Scientist: What surface does the binder cover on this glutaredoxin family protein from Rothia kristinae?

Target: MSAAVSPSAAAGSAGSAPRLELLTSAGCHLCEQARRDLDAVTGEFGLDWSARDIDGDPQLLRRYGTEIPVLLIDGTPRDFWRIDVPRLRRLLAGLLAGRDPEA

Starting binder, an 83-residue minibinder: QSELDRVLRFYRKKLREAFPGVEVEIEKIPGTNIVEVTISVEDEEILKELARKILRAIGRRLREYNFSVIVYDIAKNITLPPQ

Colleague: It covers the target's Cys28, His29 and Leu30, the stretch from Gly65 to Ile68, and a patch from Asp79 to Asp84 that includes the aromatic Phe80 and Trp81. The binder meets them mainly with its first two helices. None of these binders has been made or tested, so every structure and outcome is a prediction.

Scientist: The first trial is E49R+A57L. Is it beneficial, detrimental or neutral?

Colleague: Strongly detrimental, by prediction. In the second helix, the binder's Glu49 hydrogen-bonds to the backbone of the target's His29, while Ala57 grazes the target's Thr66 and Glu67. The variant has no reliable pose. Arginine cannot accept hydrogen bonds as glutamate does, and leucine needs more room, so either could be responsible. The starting design remains the template, the best so far, on which the next trial builds.

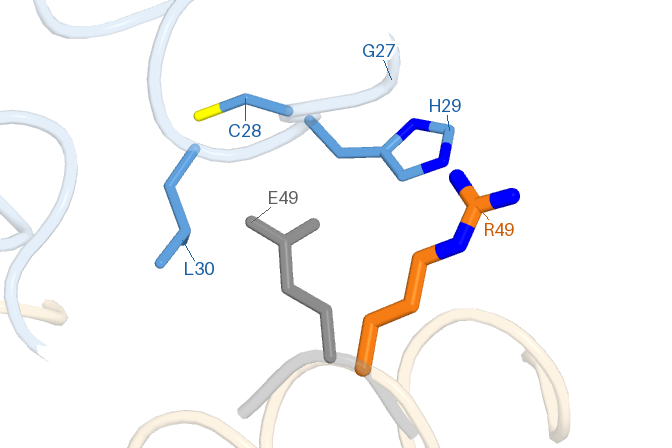
E49R, laid onto the earlier pose near the target's Cys28, His29 and Leu30, with the old side chain gray, the new one orange and target residues blue. Only one of the repeated predictions is pictured each time, with dashes for its possible hydrogen bonds; the discussion ignores those that don't recur across predictions.

Scientist: Does I46E+K53R reduce affinity for the target?

Colleague: Yes, predicted affinity falls sharply, and the template stays. On the same helix, Ile46 rests against the target's His29, and Lys53 reaches the backbone of its Ile68 while lying along Leu30 and Trp81. No dependable pose emerges. Glutamate puts charge on a nonpolar contact, and arginine's broad tip may not fit where lysine's does.

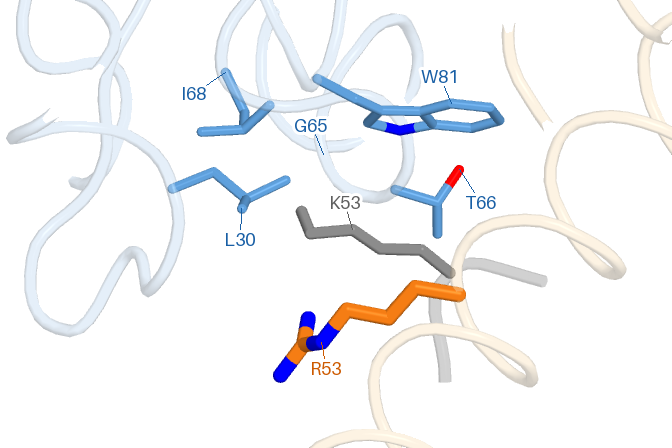
K53R near the target's Leu30, Ile68 and Trp81.

Scientist: Is binding lost with E17A?

Colleague: No, predicted binding improves, and this becomes the template. Glu17, in the binder's first helix, sits close to the target's Asp84, and both are negative. Alanine touches that aspartate without the charge, so relief of repulsion is the likely reason. The binder's Ile54 also gains contact with the target's Trp81.

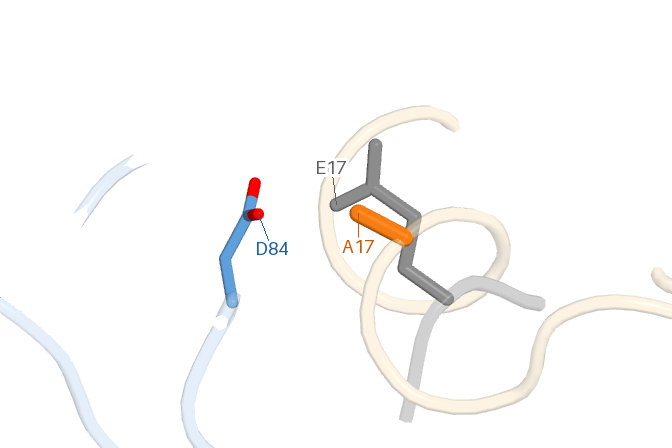
E17A beside the target's Asp84.

Scientist: How would you label E49K+K53M?

Colleague: Very detrimental in the prediction, so we keep the template. There, Glu49 hydrogen-bonds to the backbone of the target's His29 and Leu30, and Lys53 to that of Ile68. Lysine cannot replace glutamate as an acceptor, nor methionine lysine as a donor. Either loss might explain why the variant cannot be placed with confidence.

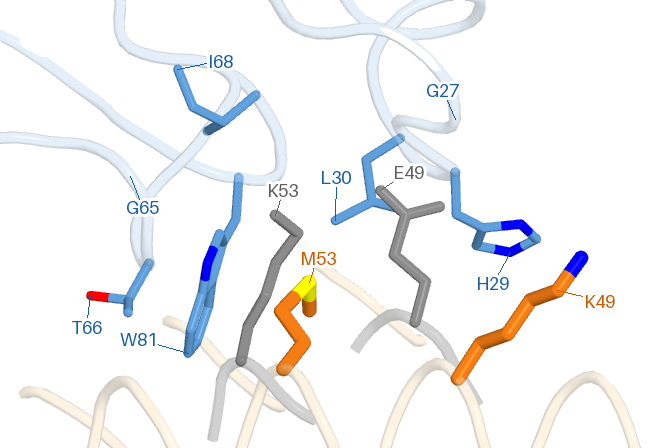
E49K+K53M near the target's His29, Leu30, Ile68 and Trp81.

Scientist: Does L50Y weaken affinity?

Colleague: Yes, it is predicted to, and it is dropped. Leu50, in the second helix, lies against the target's Trp81, whereas tyrosine makes no lasting target contact. The binder's Leu15 also loses Trp81, and its Ala18 and Phe19 lose Arg82. The rigid ring may shift the helices, at a cost that a new salt bridge from Lys13 to the target's Asp84 does not repay.

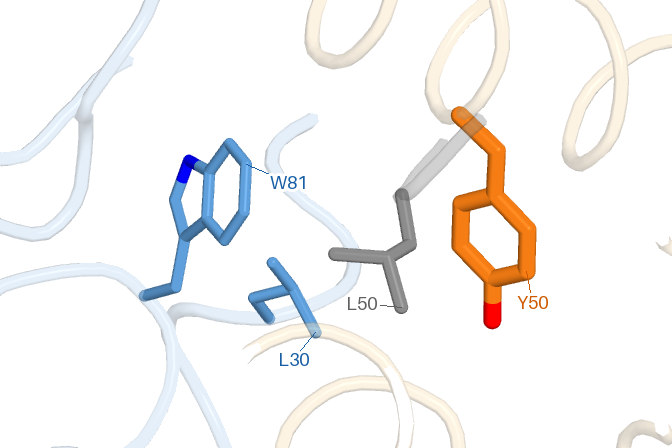
L50Y near the target's Leu30 and Trp81.

Scientist: Do we lose binding with A18S+F19Y?

Colleague: No, the prediction shows a gain, and both mutations join the template. Ala18 and Phe19, where the first helix runs into a loop, both lean on the target's Arg82. Serine's small hydroxyl side chain now offers a hydrogen bond to that residue's backbone, and Tyr19 meets the target's Leu30 instead. The binder's Arg52 also picks up Thr66. The new bond is a plausible cause, but the two mutations share the credit.

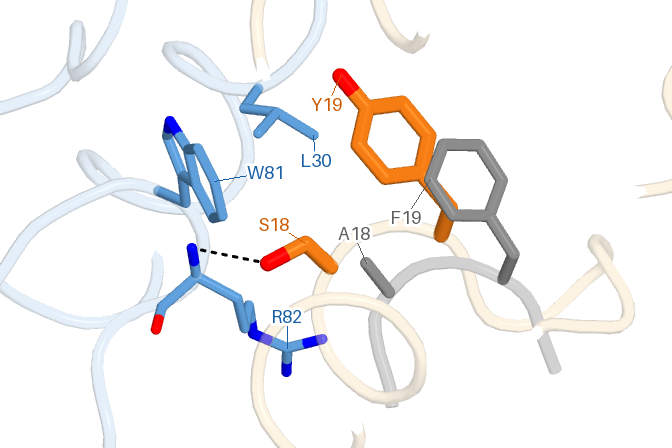
A18S+F19Y near the target's Leu30, Trp81 and Arg82, with the old binder laid onto the new pose.

Scientist: Is S18E+K53G helpful, harmful or neutral?

Colleague: Very harmful to predicted binding, so it is set aside. Ser18 and Lys53 hydrogen-bond to the target's backbone at Arg82 and Ile68, respectively. Glutamate is longer than serine and lacks its hydroxyl, while glycine removes the lysine side chain altogether. No convincing pose remains, perhaps because both attachments go at once.

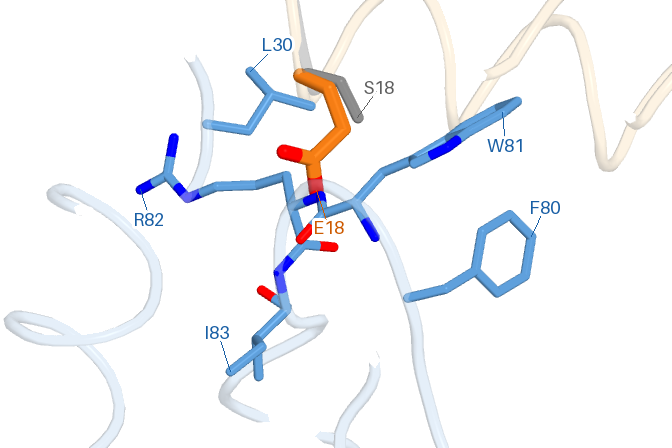
S18E, laid onto the earlier pose near the target's Leu30, Trp81 and Arg82.

Scientist: Does K13E+L50M lower affinity?

Colleague: No, it raises the predicted affinity and becomes the template. Neither position 13, in the first helix, nor position 50 holds a steady target contact just before or after the change. Elsewhere, the binder's Glu49 gains a bond to the target's His29 backbone, and Ala57 loses Trp81. Flexible methionine may settle between the helices better than tyrosine, but the contacts do not clearly explain the gain.

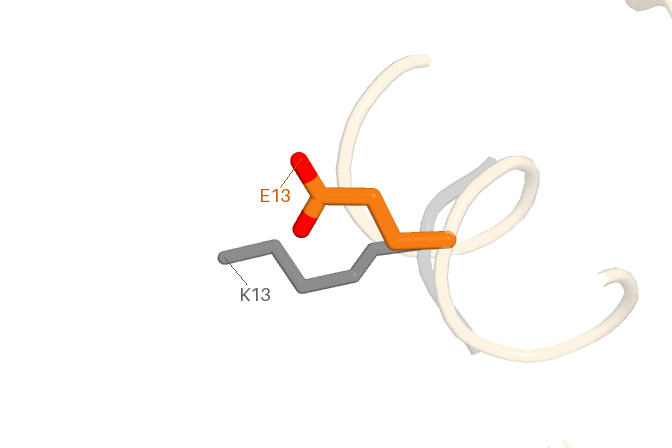
K13E, with no target residue close enough to be drawn.

Scientist: Is binding lost with S18A+L80I?

Colleague: Yes, predicted binding declines steeply, and the template is unchanged. Ser18 touches the target's Leu30 and bonds to its Arg82 backbone, whereas alanine only brushes Arg82. The binder's position 80, in its fourth strand, has no steady target contact with either side chain. The missing hydroxyl may matter, though an effect of isoleucine on the fold is possible too.

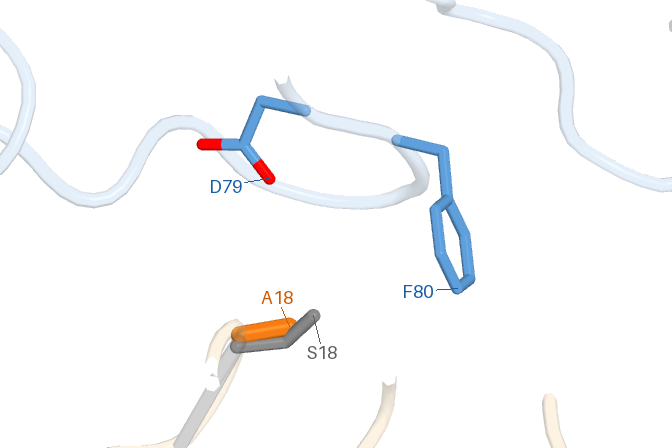
S18A with the target's Asp79 and Phe80, the old binder laid onto the new pose.

Scientist: Which label fits A17D+S18A?

Colleague: Detrimental, as computed, so neither is kept. Asp17 touches the target's Arg82 just as alanine does, but returns negative charge to the neighborhood of Asp84. Ala18 keeps contact with the target's Leu30 and gives up the backbone hydrogen bond. Either change could account for the decline.

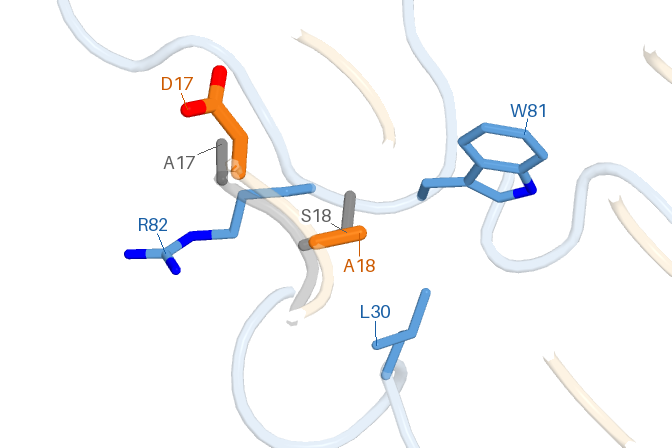
A17D+S18A near the target's Leu30, Trp81 and Arg82.

Scientist: Does E45K+A57L reduce affinity?

Colleague: Yes, modelled affinity drops, and the template stands. Glu45, in the second helix, only skims the target's His29, and lysine finds no steady partner. Leu57 presses on the target's Glu67 and Trp81, which alanine merely grazes. However, the binder's Arg60 loses its salt bridge to Glu67, Ile58 loses Trp81, and Glu49 loses a bond to His29. Leucine may be crowding out better contacts, though it is not isolated here.

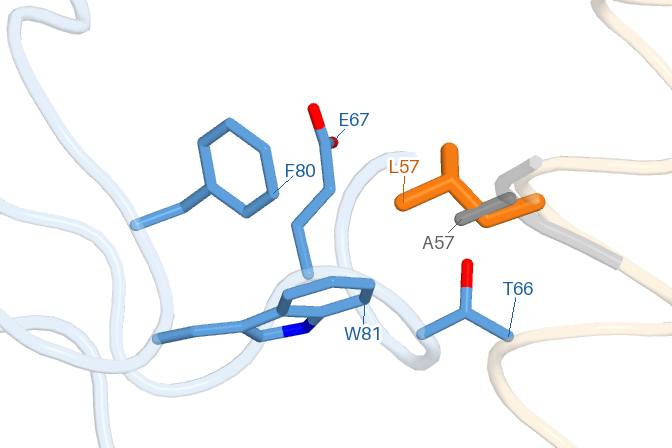
A57L near the target's Thr66, Glu67 and Trp81.

Scientist: Does binding suffer with I39L?

Colleague: Yes, predicted binding declines, so isoleucine stays. Position 39 lies in the binder's second strand, and neither side chain has a lasting target contact, so the interface offers no explanation. Isoleucine generally suits strands better than leucine and may support the fold.

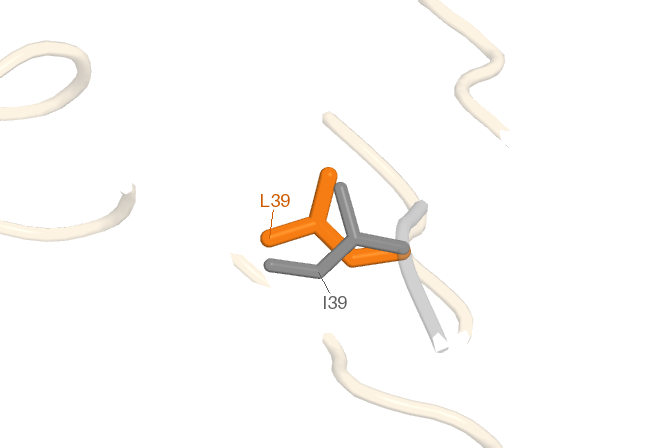
I39L, with no target residue near enough to be drawn.

Scientist: What is the verdict on Y19F+L80I?

Colleague: Strongly detrimental, the prediction says, and we discard it. Phe19 touches the target's Leu30 as tyrosine does, and the binder's position 80 still has no steady contact. Ala17 loses the target's Arg82, which seems too little to explain the drop. L80I also accompanies the steep fall with S18A, which makes it a suspect without isolating it.

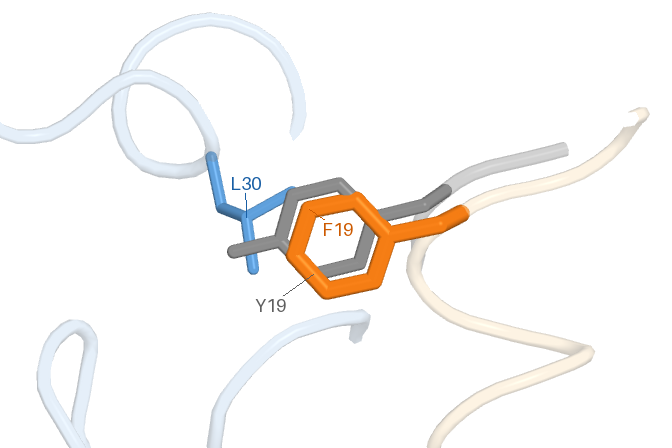
Y19F beside the target's Leu30.

Scientist: Does R56G+Y65F cost affinity?

Colleague: No, predicted affinity rises, and this is the new template. Both positions are in the second helix. Arg56 lies against the target's Thr66, which glycine hardly reaches, but neighboring Ala57 now contacts Thr66 and hydrogen-bonds to it through its own backbone. Removing the long side chain may let the helix approach more closely. The binder's position 65 has no steady target contact either way, though it could contribute indirectly.

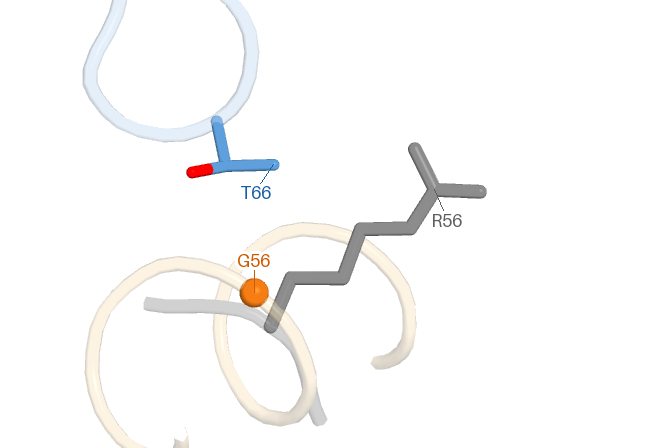
R56G beside the target's Thr66.

Scientist: Is binding lost with S18Y?

Colleague: Yes, predicted binding falls a long way, so serine stays. Ser18 bonds to the target's Arg82 backbone, and the tyrosine variant has no trustworthy pose. Tyrosine also carries a hydroxyl, but at the far end of a large ring. Since this mutation comes alone, it suggests that the site needs a small side chain.

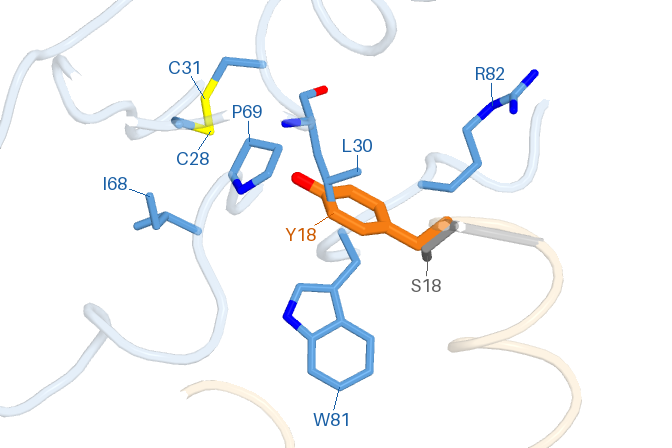
S18Y, laid onto the earlier pose near the target's Leu30, Ile68, Trp81 and Arg82.

Scientist: Is K14H+K53M beneficial, detrimental or neutral?

Colleague: Severely detrimental as modelled, and the template holds. Lys14, in the first helix, forms a salt bridge with the target's Asp79, bonds to the backbone of Phe80 and Arg82, and lies along Phe80 and Trp81. Histidine is shorter and mostly uncharged, and Met53 cannot reproduce lysine's bond to Ile68. Either could explain the lack of a reliable pose.

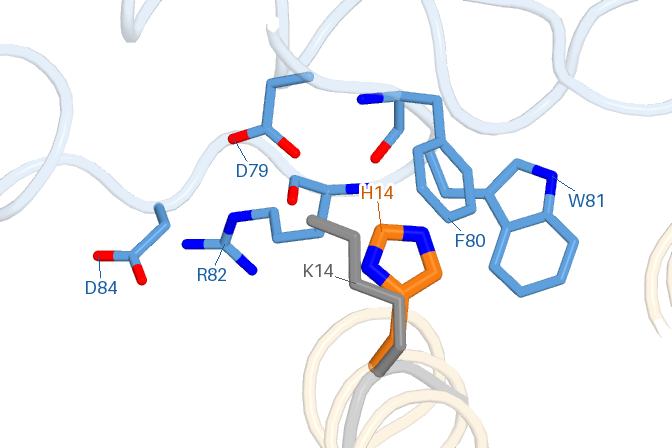
K14H, laid onto the earlier pose near the target's Asp79, Phe80, Trp81 and Arg82.

Scientist: Does K14R+L15A reduce affinity?

Colleague: Yes, a large reduction is predicted, so both are left out. Arg14 keeps the salt bridge and aromatic contacts but misses the target's Arg82 backbone. Next door, Leu15 rests on the target's Trp81, which alanine scarcely reaches. The binder's Arg52 and Ala57 also lose their packing against Thr66. Keeping the positive charge is apparently not enough for this pair.

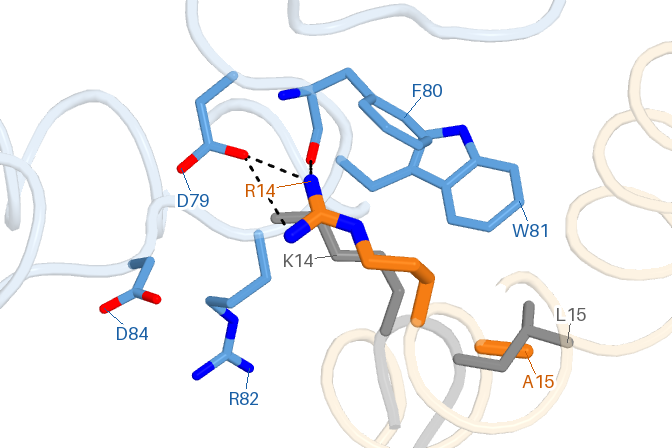
K14R+L15A near the target's Asp79, Phe80, Trp81 and Arg82.

Scientist: Do we lose binding with A17E+E49Y?

Colleague: Yes, computed binding weakens, and the template stays. Ala17 only brushes the target's Arg82, while glutamate again puts like charge beside Asp84. Tyr49 touches the target's His29 but lacks Glu49's hydrogen bonds to it. The binder's Tyr19 gains a bond to His29, seemingly too little to compensate.

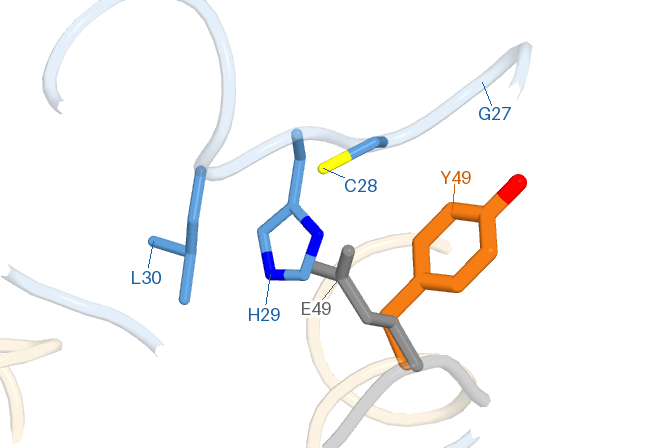
E49Y near the target's Cys28, His29 and Leu30.

Scientist: How would you label K53M+A57P?

Colleague: Highly detrimental, by prediction, and it is not adopted. Lys53 bonds to the target's Ile68 backbone, and the backbone of Ala57 bonds to Thr66. Methionine lacks the amino group, while proline has no backbone NH and tends to kink helices. Either might be why no credible pose is found.

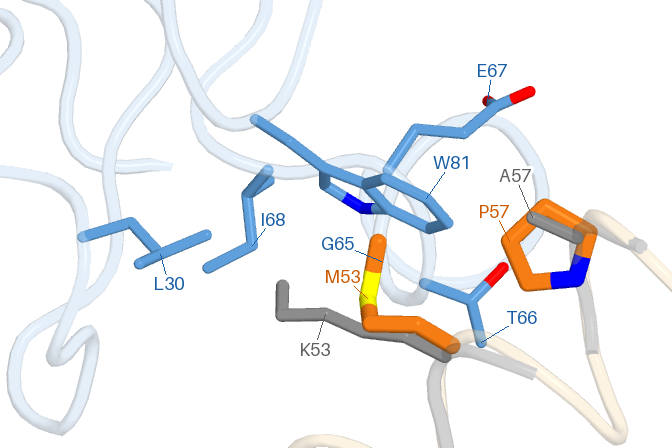
K53M+A57P, laid onto the earlier pose near the target's Thr66, Ile68 and Trp81.

Scientist: Which design is best overall?

Colleague: The template carrying K13E+E17A+A18S+F19Y+L50M+R56G+Y65F. Its predicted binding is far better than the starting design's, and its interface is modelled with confidence.

Final binder: QSELDRVLRFYREKLRASYPGVEVEIEKIPGTNIVEVTISVEDEEILKEMARKILGAIGRRLREFNFSVIVYDIAKNITLPPQ

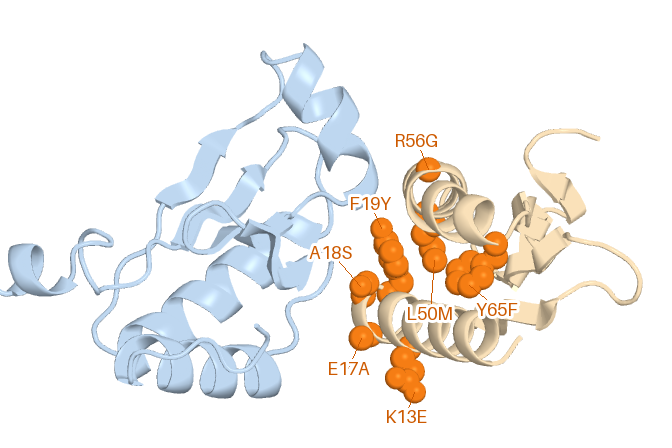
The final complex, with the target pale blue, the binder pale orange and side chains that differ from the start as orange spheres.

Scientist: So what does this target want from a binder?

Colleague: The predictions favor hydrogen bonds to its exposed backbone, surrounded by nonpolar packing. On the binder, that means lysine at 14 for the target's Asp79, Phe80 and Arg82, a small serine at 18 for Arg82, glutamate at 49 for His29, and lysine at 53 for Ile68. Every variant that replaces Lys14, Glu49 or Lys53 fares worse, although each carries a second mutation.

The binder's Phe10, Tyr11, Leu15 and Ile58 cover the target's Phe80 and Trp81, while Tyr19 meets Leu30 and Ile46 meets His29. Small residues at 56 and 57 appear to suit the target's Thr66, flanked by the binder's Arg52, which bonds to Gly65, and Arg60, which pairs with Glu67.

The predictions argue against negative charge at 17, tyrosine at 18 or 50, and probably leucine or proline at 57. They also favor keeping the binder's Ile39 and perhaps Leu80, since even conservative changes away from the interface can lower predicted affinity.